Designing a minibinder for a Tol-Pal system-associated thioesterase

The target is a Tol-Pal system-associated acyl-CoA thioesterase from Oxalobacteraceae. Its site comprises a strand near the N-terminus, a neighbouring sheet surface and the C-terminal tail.

Target sequence: MLLNLTTGKVNMPSVFTFNVRVYYEDTDAGGVVYHANYLKFFERARTEWLRALGVGGHAMREDYDAMLVVKSLSSDYHAPAKLDDDLTLTLTIEKLGRATILFAQQAWCGDSLLNTARVKIGCVSSALRPRALPEQVAARMRAYVPETDARD

Starting minibinder, 94 residues: MEVEVTIQGVTVRDGRYAMDMEVVQRKDGEELTRRLHVRGDLRARRPARRLRRELARKLVRAFGLLAYETFQVVRLIMMLFRRNLRRMGVDIPD

Predicted complex (target, then binder):
């Protein structure tokens, strides 16, 4: 049967969440979160995500001789966060490569989207040379990758 | 949880668009179907951003999702919508 309907599916990935209260130190003279501090919030979320996967702290380096380094980051600012806002930081994986991870991270205040970031991470050895993600770790990461199937 | 989107129709006339879709949520053996309709203007300021926001709002209301849970569904809908627009020789600016 040939129906010209555009159909797609997504199996919703796990979404990791991490909550941050905006403190005075996070704001600038204008009373809103300074742009760069979103990067710190997102980094904390990635750190706690790795901990939830069982490779927090020094475990990635000690068990696998693997380190994760930021290769690039882009961020879009949609609305400001203010002192005492309770932010929900979300994390999923847009693309999981053999030696790279493209994170999709957002910052929310309630239902308001404040910031969207894409963060490309590379996996390197202690010699700072590219290496594949350890398979046991990559297997756990796959839960955060959406399974999207779109057809015409 | 699985979400399936079927675009029922897309029209574009004088820069204005309308899109109809059927959205099916499958969770824990339950299935919920909703029909959604959106309209907008491709010539408006940041029309893709406006559309994503409207879609998210409608999905929250239709399925009781948390706002951040709509992200992947909105992304899927935008991909399907852009595919339809491309077949018509049209693009939606960010």

The binder's first strand pairs with target residues Thr6 to Met12 through backbone hydrogen bonds, while its second helix lies across the site. All structures and binding outcomes here are computed; none comes from an experiment. Each step applies several swaps to the working design, meaning the best so far.

1. The swaps p.Gln72Arg + p.Leu76Pro + p.Arg83Lys all fall in the second helix. Gln72 rests against target Met12, Pro13 and Pro146, Leu76 covers target Gly8 to Val10, and Arg83 forms a salt bridge with target Asp152. Predicted affinity drops sharply relative to the start, which stays the working design. The variant cannot be placed reliably. Helix-breaking proline is a plausible cause, though its effect is not isolated.

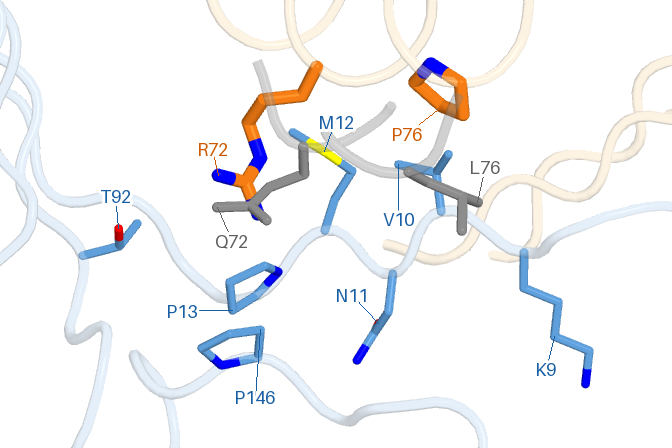
Swaps p.Gln72Arg + p.Leu76Pro near target Val10, Met12 and Pro146, with old side chains gray, new ones orange and target residues blue. The close-ups each come from a single predicted structure, whose polar contacts are dashed; some don't hold up in repeat predictions, and the text doesn't count them.

2. Next comes p.Val3Tyr + p.Phe71Tyr. In the first strand, Val3 pairs with the backbone of target Val10; in the second helix, Phe71 leans on target Gln106. Versus the working design, the variant is predicted to bind far better, and both swaps carry forward. Both contacts persist, and Tyr3 takes over packing against target Met12 from binder Met1. Binder Arg49 also gains packing against target His78. The larger side chain at position 3 may cover the nonpolar methionine better, but either tyrosine could be responsible.

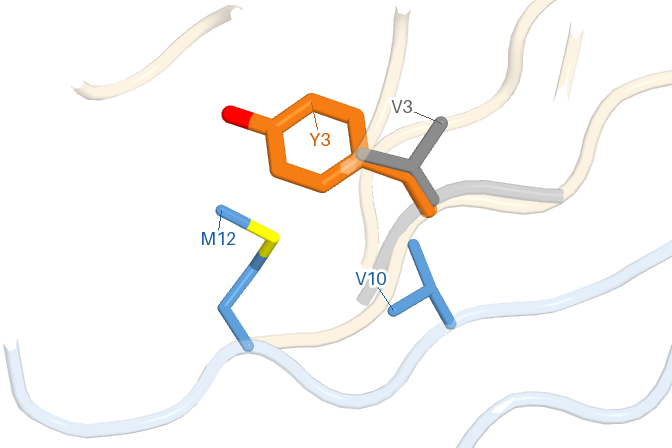
Swap p.Val3Tyr beside target Val10 and Met12.

3. The pair p.Glu2Arg + p.Gln8Arg alters the first strand, where Glu2 touches target Asn11 and Gln8 grazes target Leu3 and Leu5. Modelled binding is essentially unaltered, and the working design stands. Arg2 still meets target Asn11, while Arg8 finds no lasting partner. Tolerance of a charge reversal suggests that position 2 does not depend on being acidic.

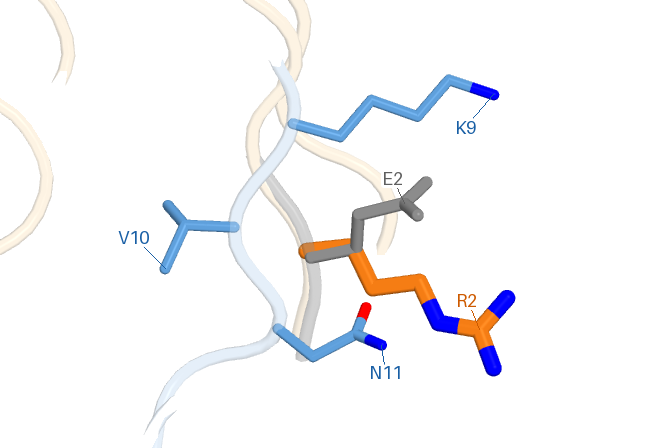
Swap p.Glu2Arg beside target Lys9, Val10 and Asn11.

4. The swaps p.Arg49Met + p.Arg87His replace an arginine in each of the first two helices. Arg49 lies against target His78 and hydrogen-bonds to its backbone; Arg87 forms a salt bridge with target Asp152. Predicted affinity is roughly maintained, and neither swap is kept. Met49 only brushes target His78, as His87 does target Asn4 and Asp152. The lost polar contacts apparently contribute little, perhaps because water competes for them.

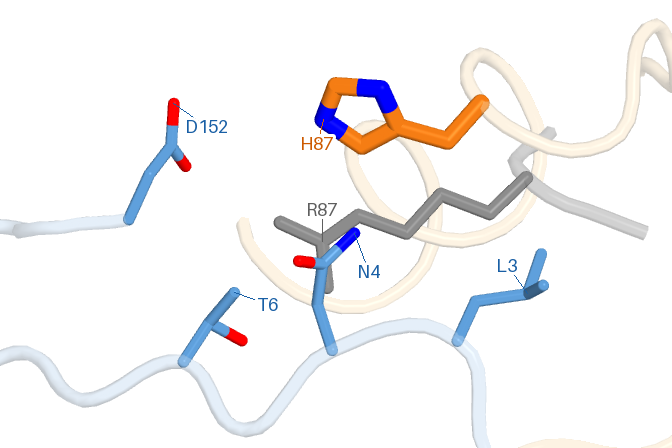
Swap p.Arg87His near target Asn4, Thr6 and Asp152.

5. This step makes p.Glu2Arg + p.Glu4Asn + p.Leu80Trp. Glu2 touches target Asn11, Glu4 meets target Thr7 and Lys9, and helical Leu80 sits over target Thr7 and Gly8. The variant is expected to bind worse than the working design and is dropped. Strand pairing slips by two residues, so binder Tyr3 partners target Met12 instead of Val10. Arg2 hydrogen-bonds to target Met12's backbone and Asn4 to target Asn11, while Trp80 additionally reaches target Val10. Either tryptophan's bulk or the altered strand could favor this shifted alignment.

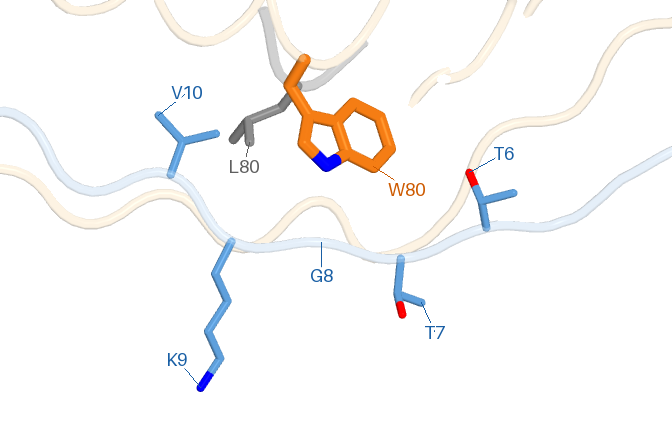
Swap p.Leu80Trp near target Thr7, Gly8 and Val10, with the old binder laid onto the new pose.

6. With p.Glu2Ser + p.Tyr71Ala, the residues touching target Asn11 and Gln106 both shrink. The model reports severely impaired binding, so the working design stays. Ser2 retains its contact, but Ala71 scarcely reaches target Gln106, and binder Glu4 loses its packing with target Lys9. Since position 2 tolerates another change in step 3, the missing aromatic ring is the likelier cause.

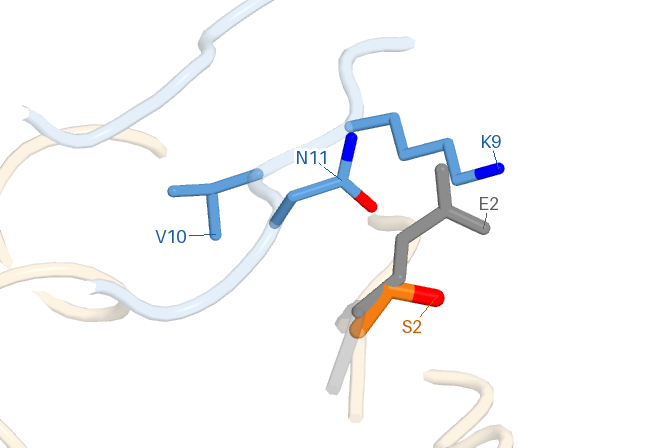
Swap p.Glu2Ser beside target Lys9, Val10 and Asn11.

7. Now consider p.Glu2Gln + p.Gln25Leu + p.Asn84Ser. Glu2 touches target Asn11, Gln25 in the second strand has no consistent target partner, and helical Asn84 hydrogen-bonds to target Thr6. Predicted affinity increases, and all three swaps join the working design. Gln2 hydrogen-bonds to target Asn11 and lies along target Lys9, while binder Val73 gains contact with target Met12. Leu25 remains unengaged, and Ser84 only skims target Thr6. Glutamine's amide, able to both donate and accept hydrogen bonds, offers one explanation, although the swaps are not separated.

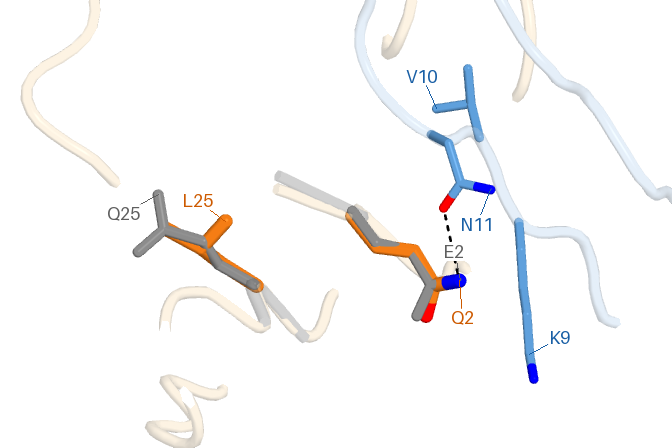
Swaps p.Glu2Gln + p.Gln25Leu with target Lys9, Val10 and Asn11.

8. The swaps p.Tyr3Phe + p.Gln72Ala change two neighbours of target Met12; Gln72 also touches target Pro13 and Pro146. Versus the working design, predicted binding is much worse, and the pair is discarded. Phe3 keeps tyrosine's contacts, whereas Ala72 loses both prolines, and binder Tyr68 parts from target Thr88. Alanine is probably too short for this patch, though losing the tyrosine hydroxyl may matter too.

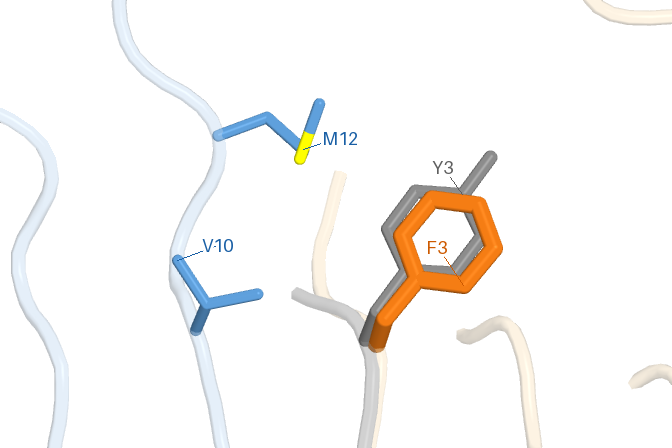
Swap p.Tyr3Phe beside target Val10 and Met12.

9. In the second helix, p.Tyr71Leu + p.Ser84Phe replaces the ring against target Gln106 and the serine grazing target Thr6. Modelled binding is greatly impaired, and neither swap survives. No dependable pose emerges, so contacts cannot explain the result. A need for a ring at position 71 would fit step 6, but crowding by Phe84 is also possible.

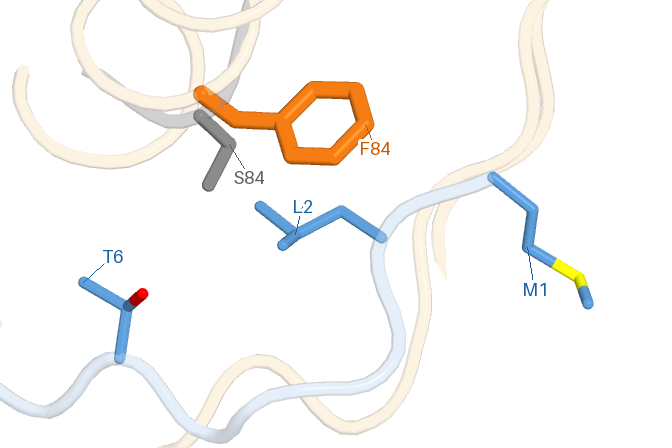
Swap p.Ser84Phe near target Met1, Leu2 and Thr6, overlaid on the earlier design's pose.

10. The pair p.Arg49Gln + p.Arg83His changes arginines that touch target His78 and Ala150, respectively, and hydrogen-bond to their backbones. Computed affinity falls steeply, leaving the working design unchanged. The variant's placement is uncertain. Because Arg49 is replaceable in step 4, suspicion falls on position 83, where shorter, mostly neutral histidine may fail to hold the target's tail.

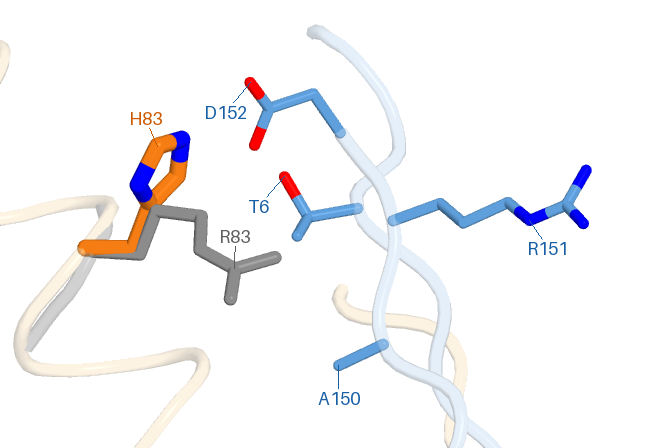
Swap p.Arg83His near target Ala150, Arg151 and Asp152, overlaid on the earlier design's pose.

11. Next is p.Gln72Gly + p.Leu80Phe. Gln72 covers target Met12, Pro13 and Pro146, and Leu80 spans target Thr6 to Gly8. The variant is predicted to bind far worse than the working design and is set aside. Without a trustworthy pose, reasons are tentative: glycine removes packing and tends to loosen helices, while phenylalanine may crowd the target strand.

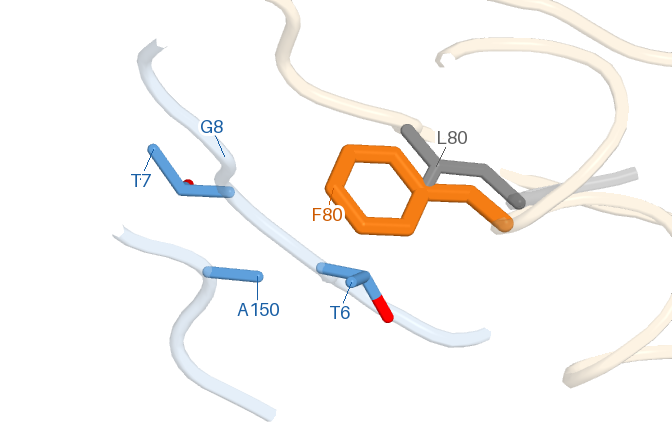
Swap p.Leu80Phe near target Thr6, Thr7, Gly8 and Ala150.

12. This step makes p.Thr6Asn + p.Arg87Glu. Binder Thr6 touches target Leu5 and hydrogen-bonds to target Thr7; Arg87 lightly contacts target Asn4, Thr6 and Asp152. The model gives strongly impaired binding, and both swaps are dropped. No clear arrangement is predicted. Asparagine generally suits strands less than threonine does, and Glu87 might repel target Asp152, so either could contribute.

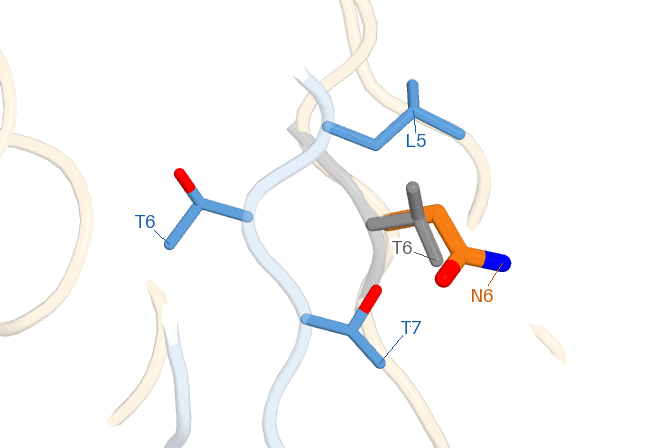
Swap p.Thr6Asn beside target Leu5, Thr6 and Thr7, overlaid on the earlier design's pose.

13. The swaps p.Tyr68Arg + p.Gln72Ala lie one helical turn apart. Tyr68 nestles among target Val15, Thr17, Thr88, Thr90 and Trp108, while Gln72 covers the target's methionine-proline patch. Predicted affinity decreases greatly, so the working design stands. The variant has no reliable docking position. Putting a charge where a broadly packed ring sat probably compounds the shortening at position 72.

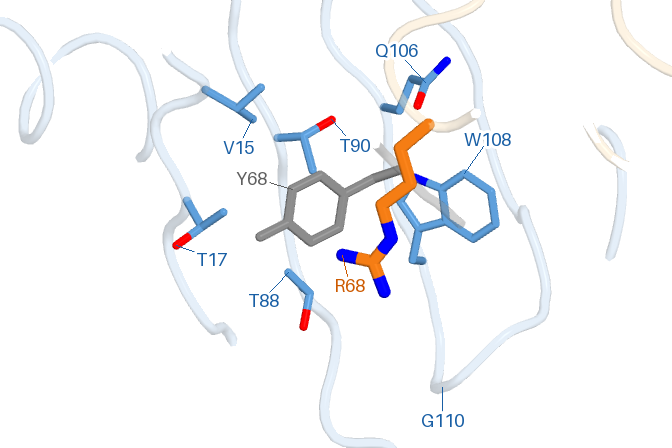
Swap p.Tyr68Arg among target Val15, Thr17, Thr88, Thr90 and Trp108.

14. In the same helix, p.Gln72Leu + p.Arg75Met replaces the glutamine on target Met12, Pro13 and Pro146 and the arginine salt-bridged to target Glu94. Versus the working design, the variant is predicted to bind better, and both swaps carry forward. Leu72 keeps glutamine's partners, while Met75 has no stable target contact. Binder Tyr71 gains target Trp108 and binder Met79 gains target Ala150, although binder Val73 and Met88 lose target Met12 and Leu2, respectively. Leucine plausibly matches the nonpolar patch better than an amide, but Met75 may share the credit.

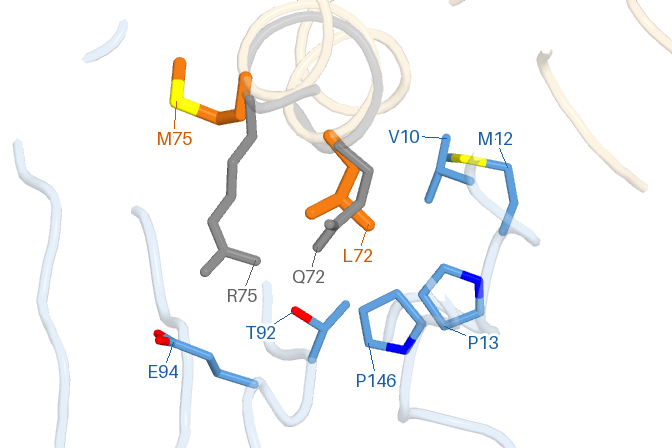
Swaps p.Gln72Leu + p.Arg75Met near target Met12, Pro13, Glu94 and Pro146.

15. Now take p.Tyr3Leu + p.Val5Leu + p.Met79Glu. Tyr3 and Val5 pair with target Val10 and Gly8, Tyr3 also covers target Met12, and Met79 touches target Ala150. Modelled binding is heavily impaired, and the variant is discarded. The strand slips again: Leu3 pairs with target Met12 and Leu5 with target Val10. Glu79 disengages and binder Gln2 loses its former partners, though binder Glu4 gains a salt bridge with target Lys9. The aromatic and beta-branched residues may help fix the strand's alignment.

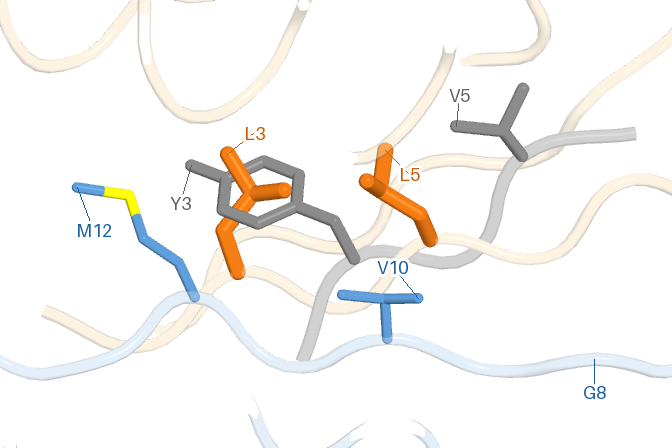
Swaps p.Tyr3Leu + p.Val5Leu beside target Gly8, Val10 and Met12.

16. The pair p.Arg46Ala + p.Leu72Val changes a loop arginine grazing target His78 and the leucine on target Met12, Pro13 and Pro146. Predicted affinity falls far below the working design's, and neither swap is kept. Ala46 makes no lasting contact. Val72 keeps the patch and adds target Val10, but binder Tyr71 and Met79 lose target Trp108 and Ala150, respectively. Valine's own contacts do not explain the drop; its beta-branched shape may unsettle the helix.

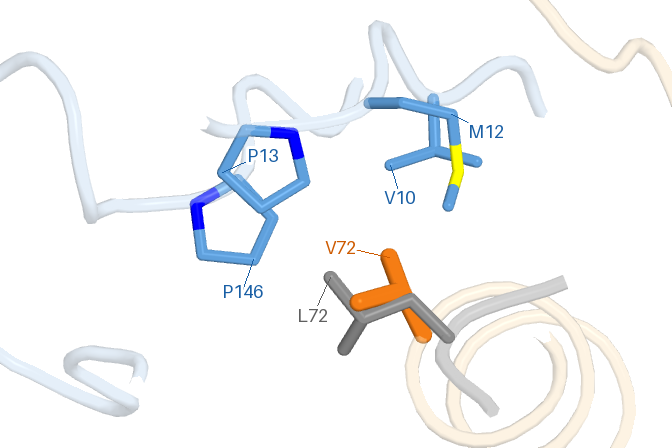
Swap p.Leu72Val near target Val10, Met12, Pro13 and Pro146.

The best design overall comes from step 14 and carries p.Glu2Gln + p.Val3Tyr + p.Gln25Leu + p.Phe71Tyr + p.Gln72Leu + p.Arg75Met + p.Asn84Ser. It is predicted to bind far better than the start, with a confidently modelled interface.

Final sequence: MQYEVTIQGVTVRDGRYAMDMEVVLRKDGEELTRRLHVRGDLRARRPARRLRRELARKLVRAFGLLAYETYLVVMLIMMLFRRSLRRMGVDIPD

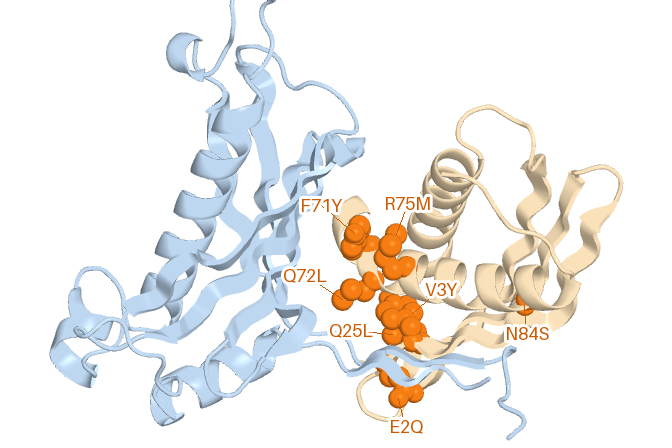
The final complex, with the target pale blue, the binder pale orange and side chains that differ from the start as orange spheres.

For this target, the predictions favor a binder strand paired with target Thr6 to Met12, with glutamine at position 2, tyrosine at 3 and beta-branched residues at 5 and 6. In the binder's second helix, they favor tyrosines at 68 and 71 around target Trp108, leucine at 72 on the methionine-proline patch, and leucines at 76 and 80 over the target strand. Binder Met79 and Arg83 hold the target's tail, whereas arginines at 49, 75 and 87 appear replaceable.

Because the swaps come in groups, each preference is an inference. The predictions argue against proline or glycine in this helix, losing the rings at 68 or 71, small, beta-branched or charged residues at 72, aromatic bulk at 80, acidic residues at 79 or 87, and combinations that shift the strand pairing.